Side-chain changes in a nanobody modelled against a peptidase C39-like protein

The target is a peptidase C39-like domain-containing protein from the DPANN group, possibly a single domain of it.

Target sequence: MLQLNEIKKIAYSARKKFETDKIPINKLKKLYLAYNKMPNIKKFLLQAKKLFPKLNCGLATVYLKYMLGSGKIVNGKYKNNNHTFLLLANKQNKLIIDITADQYEGPKVYVGRIKKPWSLL

Starting nanobody, numbered sequentially along the chain: QVQLQESGGGLEQPGGSLRLSCATSGVNLVVRAMGWYRQAPGKQRELVATFDNVGGIKYADFVEGRFTISRDNAKNTVYLQMNGLRPEDTAVYYCHANVLDLETSEPDDYWGQGTQVTVSS

A model of the two together, with the target as the first chain:
Amino acid sequence: MLQLNEIKKIAYSARKKFETDKIPINKLKKLYLAYNKMPNIKKFLLQAKKLFPKLNCGLATVYLKYMLGSGKIVNGKYKNNNHTFLLLANKQNKLIIDITADQYEGPKVYVGRIKKPWSLL
Amino acid sequence: QVQLQESGGGLEQPGGSLRLSCATSGVNLVVRAMGWYRQAPGKQRELVATFDNVGGIKYADFVEGRFTISRDNAKNTVYLQMNGLRPEDTAVYYCHANVLDLETSEPDDYWGQGTQVTVSS
Repeated sequence: MLQLNEIKKIAYSARKKFETDKIPINKLKKLYLAYNKMPNIKKFLLQAKKLFPKLNCGLATVYLKYMLGSGKIVNGKYKNNNHTFLLLANKQNKLIIDITADQYEGPKVYVGRIKKPWSLL
Repeated sequence: QVQLQESGGGLEQPGGSLRLSCATSGVNLVVRAMGWYRQAPGKQRELVATFDNVGGIKYADFVEGRFTISRDNAKNTVYLQMNGLRPEDTAVYYCHANVLDLETSEPDDYWGQGTQVTVSS
């Protein structure tokens, strides 16, 4: 059972790994293709690296799920933009985890309750 | 380096009690799951009880309410309180942990050395 501070440590670690390009491309390829079939994954991954955090909300969310070992990938919104982030829920808490909202001038790392401008739908 | 330190095994009479403990140590670690497995001679290792990473507790059916798993999150330590011991509970009990190393971003499974529990017939 992960505590809030541990979830934050994971989120900050994942964000740093993306910022410093320290995730092997084959790891990202494997994780992303298990989530979303894509014909030209290599070209996509190269573009995503150049444009981080843009194009990375799906990649970052699958990587967060891998690191946490749980969570539901949400294809929702941030400030009326389509945006993918992780929902981590148990009987008592719902948390969202987002490490790419800064592409829309949001926080670089957010771990907290669902609130505007995040939307599940 | 991840280290698991277990203790608490021994010899008991039927109906007796034992308390097993296991601590995880190391730096930059997040414990995602932790619990106990057992292996009797000639049998495969089987789950006894575990905490998962979303706050769930899982007991094997043979536990029948006799064992209780608990933990101290501040110390990354789990306990197995074993009551109503039976001769068929005789086995080597192994601590198991799924641990995320924040430096490598790789989760992995770790096992203790095992502690013998013997219940006289």

All structures and effects on binding described here are computed, not measured.

Under N53Q and V54L, both in CDR2, predicted binding to the target is better. Q53 keeps the asparagine's contacts with target L2 and L68, loses a hydrogen bond to G69 and adds a backbone hydrogen bond with L2. Where V54 only grazed the surface, the longer L54 rests on target L88, its backbone bonding to N90. Either change could be responsible, and both enter the current lead.

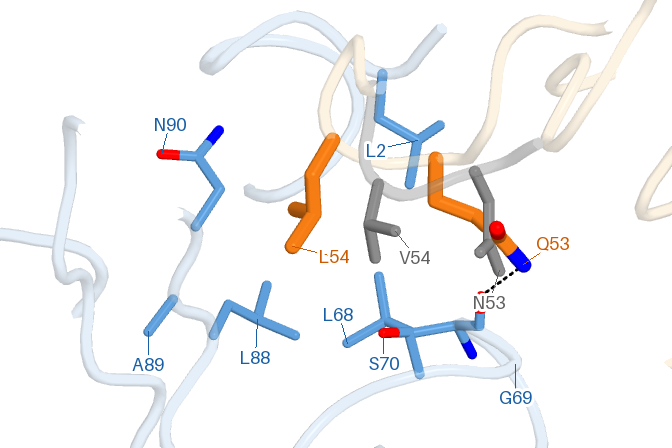
N53Q and V54L near target L2, L68, L88 and N90, with old side chains gray, new ones orange and target residues blue. Each close-up shows one of several predicted models, with close polar atoms joined by dashes; only those that persist from model to model count as bonds in the text.

S105G, in CDR3, seems to help predicted binding. The serine hydrogen-bonded to target K17 and Y63 and lay against K17 and M67, all of which glycine only brushes. The backbone of binder L102 gains a hydrogen bond to K17, so removing the side chain may let the loop settle more favorably. G105 is carried forward.

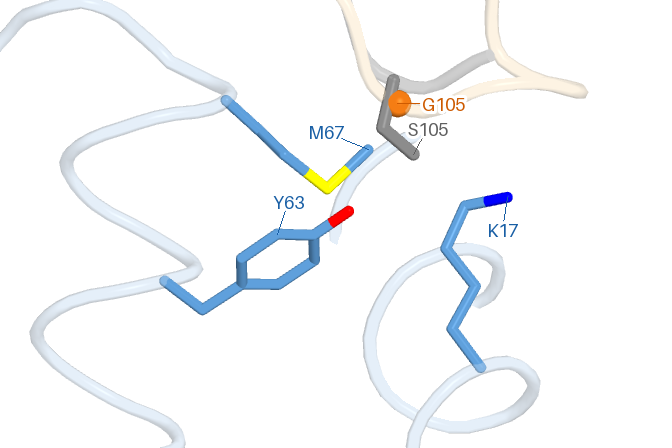
S105G with target K17, Y63 and M67.

In the L100I variant, the modelled interaction is greatly weakened. Both isomers lie against target I10 and M67, but despite some new contacts elsewhere, the backbones of binder L102 and E103 lose their hydrogen bonds to K17. Branching closer to the main chain may disturb this stretch of CDR3. The current lead keeps L100.

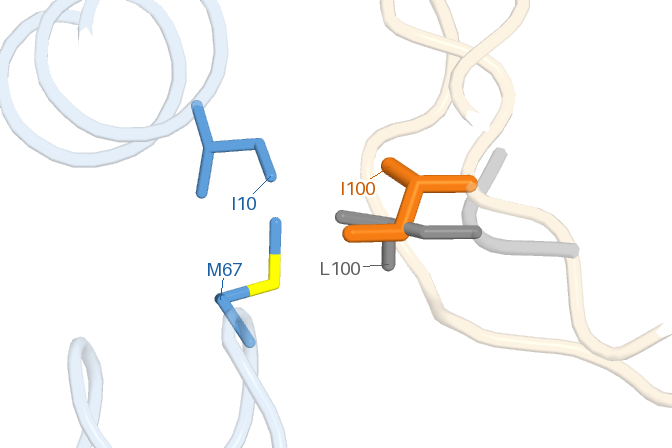
L100I with target I10 and M67.

In the presence of Q53R, predicted binding appears diminished. Glutamine packed and hydrogen-bonded with target L2 and G69, whereas arginine merely skims G69, and binder L102 loses contact with target K9. A long, charged side chain seems poorly suited to this site, and it is not retained.

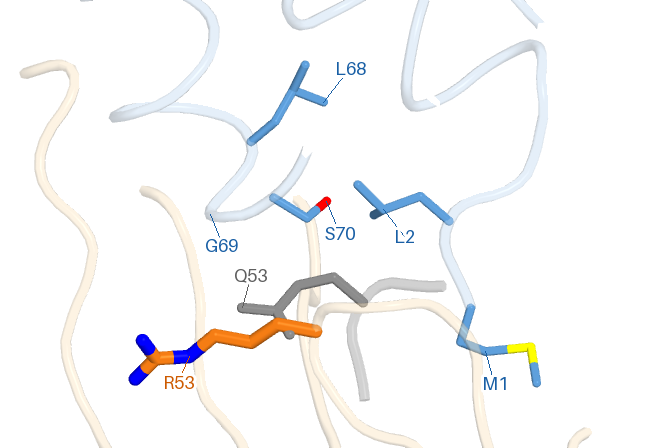
Q53R with target L2, L68 and G69.

Under Q53L, binding is predicted to be better. Leucine trades the glutamine's contacts at target L2 and G69 for packing on Q3 and I7, and its backbone now pairs with Q3. Binder V30 also reaches target K9. A nonpolar side chain against I7 plausibly outweighs the lost polar contact, and L53 joins the current lead.

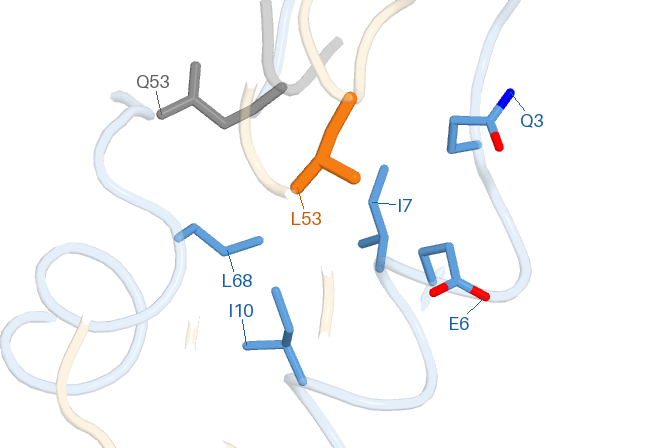
Q53L with target Q3, I7 and L68, the old binder laid onto the new pose.

R32Y, in CDR1, seems to hurt predicted binding severely. The arginine hydrogen-bonds to the backbone of target Y66 and M67 and lies along L68. With tyrosine, the complex has no reliable modelled arrangement, so new contacts cannot be assigned. A rigid ring probably cannot replace arginine's reach and hydrogen-bond donors. R32 stays.

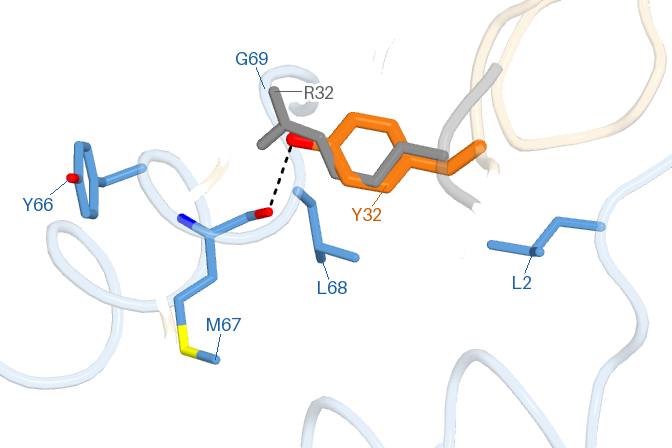
R32Y with target Y66, M67 and L68.

In the variant with L29Y and A33V, both in CDR1, the predicted interaction is strengthened. Position 29 only grazes target E6 before and after, and position 33 makes no consistent contact. Binder F51 newly packs on target Q3, but the changed residues' own contacts do not explain the gain. Both changes pass into the current lead.

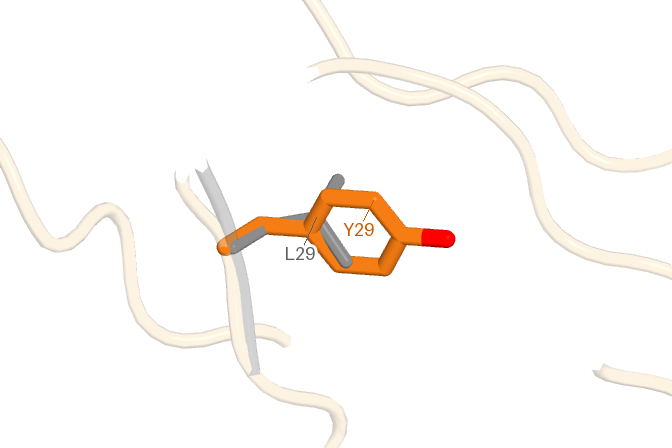
L29Y, with no target residue close enough to be drawn.

In the presence of R32D, modelled binding appears sharply diminished, and again the binder cannot be placed with confidence. Aspartate is short and negatively charged, and it cannot donate the hydrogen bonds that arginine offers the backbone of target Y66 and M67. This likely explains the loss, and the change is discarded.

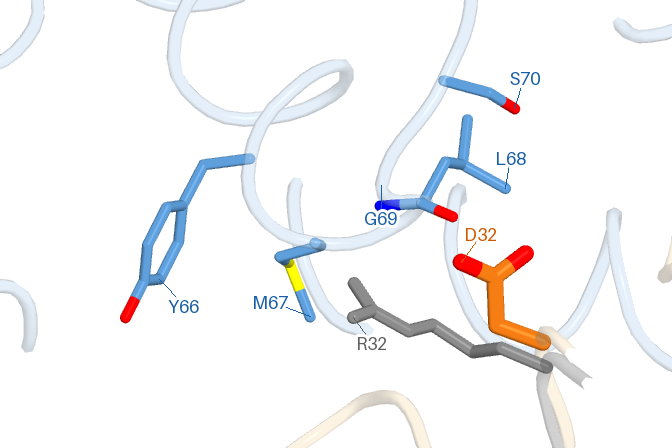
R32D with target Y66, M67 and L68, the variant laid onto the earlier design's pose.

Under L54Y, predicted binding is worse. Tyrosine keeps the packing on target L88 and the backbone bonds to N90 and N93, but lies against I7 and S70 instead of A89 and N90. Binder V30 and F51 lose contact with target E6 and Q3, respectively, suggesting that the ring shifts the surrounding interface. L54 remains.

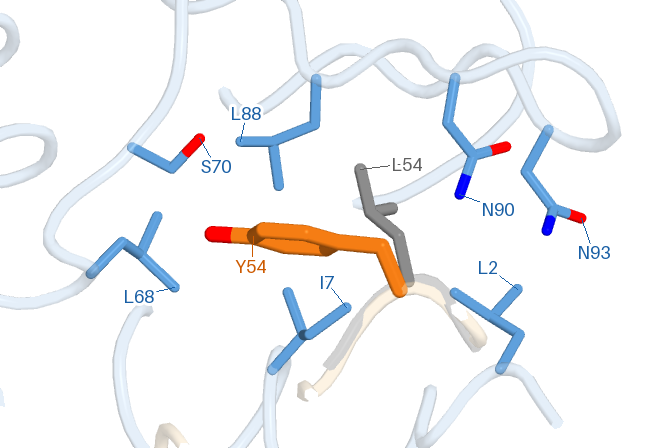
L54Y with target I7, S70, L88 and N90.

Together, G55N in CDR2 and L100Y seem to hurt predicted binding greatly. N55 hydrogen-bonds to target M1 and Q3, where glycine made little contact, and Y100 adds a hydrogen bond to target S13 while still resting on I10 and M67. However, binder F51 loses its packing on M1 and Q3, and L102 its packing on I10. Either larger residue may crowd its neighbors, and neither is kept.

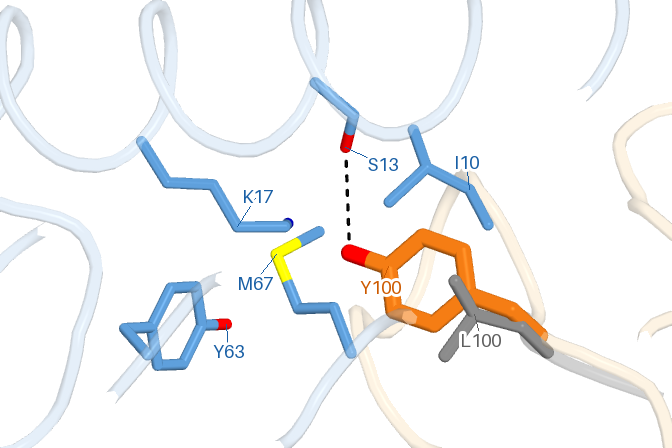
L100Y with target I10, S13 and M67.

In the G105A variant, the predicted interaction is essentially preserved. Unlike glycine, alanine packs on target M67 and bonds through its backbone to Y66, but binder E106 and framework R71 lose packing on Y66 and Q3, respectively. The gains and losses may cancel, and the current lead retains glycine.

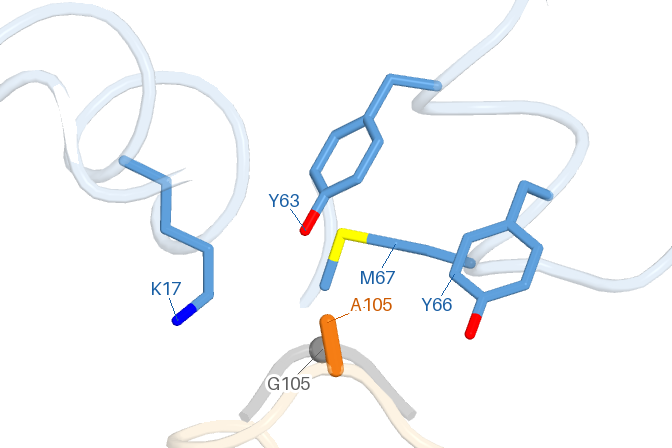
G105A with target Y66 and M67.

In the presence of L53Y and the CDR3 change E106V, predicted binding appears diminished. Y53 keeps the leucine's contacts and extends to target I10 and L68, although binder F51 loses its hold on M1 and Q3. V106 gives up the glutamate's salt bridge to target K27 and its hydrogen bond and packing with Y66. Losing that charge pair is a plausible cause, but it is not tested alone. Both changes are dropped.

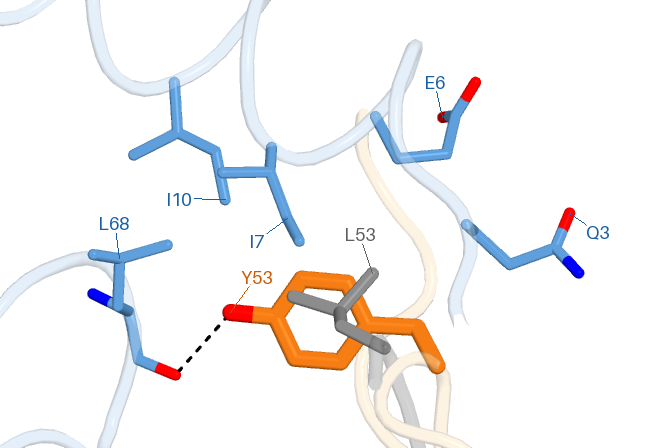
L53Y with target Q3, I7, I10 and L68.

Under Y29L and L54V, which restore two starting residues, binding is predicted to be worse. Position 29 stays at the margin of target E6. The shorter V54 keeps target L88 and the backbone bonds but no longer packs on A89 and N90, while binder F51 loses Q3. Reduced packing may be the cause, though the two effects cannot be separated. Y29 and L54 stay.

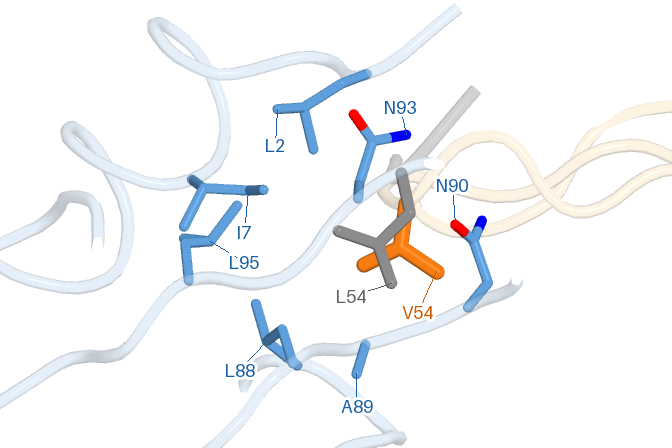
L54V with target L88, A89 and N90.

L102R, in CDR3, seems to hurt predicted binding. Leucine lies across target K9, I10 and S13, with backbone hydrogen bonds to S13 and K17. Arginine packs only on K9 and hydrogen-bonds to S13. It uncovers the nonpolar I10 and brings positive charge near a lysine, both probably unfavorable, and it is not adopted.

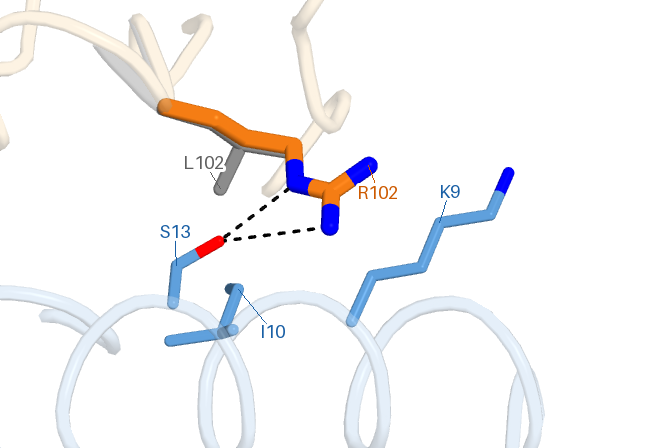
L102R with target K9, I10 and S13.

In the variant with L54I and the CDR3 change P107M, the modelled interaction is weakened. I54 keeps the leucine's contacts and adds target L2, while M107 keeps the proline's contact with target Y66 and adds M67. Binder E106 stops packing on Y66, but the contacts offer no clear explanation; the loss of proline's rigidity may contribute. The current lead is unchanged.

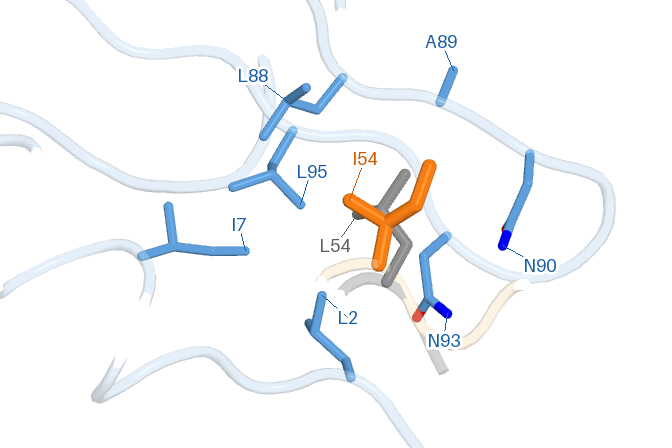
L54I with target L2, L88, A89 and N90.

In the presence of R32H and L54I, predicted binding appears greatly diminished. The shorter histidine still reaches target L68 and the backbone of M67, but misses the hydrogen bond to Y66. I54 exchanges target A89 for L2, and binder L102 loses packing on S13. The result fits the other replacements of R32, although L54I may share in it. Neither is retained.

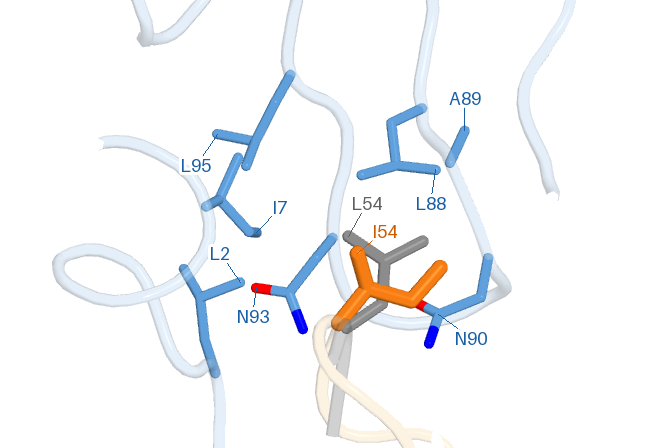
L54I with target L2, L88 and N90.

Under L54Y and L102I, predicted binding is much worse. Y54 adds packing on target L2 but loses the backbone bond to N93, and binder F51 again leaves Q3. I102 reproduces the leucine's contacts. Since L54Y alone costs less, isoleucine probably adds a penalty that the contacts do not reveal. The pair is not carried forward.

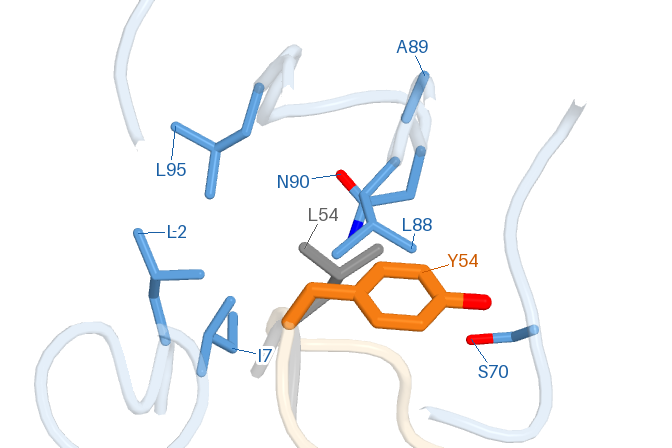
L54Y with target L2, L88, A89 and N90.

The best candidate overall carries L29Y, A33V, N53L, V54L and S105G. Its interface is modelled with confidence, and it is predicted to bind far better than the starting nanobody.

Final sequence: QVQLQESGGGLEQPGGSLRLSCATSGVNYVVRVMGWYRQAPGKQRELVATFDLLGGIKYADFVEGRFTISRDNAKNTVYLQMNGLRPEDTAVYYCHANVLDLETGEPDDYWGQGTQVTVSS

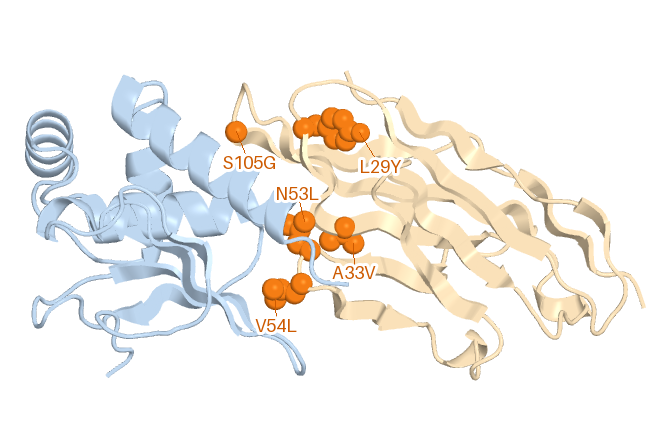
The final complex, with the target pale blue, the binder pale orange and side chains that differ from the start as orange spheres.

Against this target, the predictions favor arginine at binder position 32, bonding to the backbone of target Y66 and M67, and leucine at four positions: 53 on target Q3 and I7, 54 on L88 through N90, 100 on I10 and M67, and 102 on K9, I10 and S13. Binder V30 and F51 extend this packing, E106 pairs with target K27, and P107 rests on Y66, though none of these is changed in isolation. Position 105 does best with glycine or alanine, and Y29 and V33 are supported only as a pair. The predictions argue against replacing R32, placing arginine at 53 or 102, or using tyrosine at 54, and they caution against isoleucine in place of the interface leucines, even where the contacts look alike.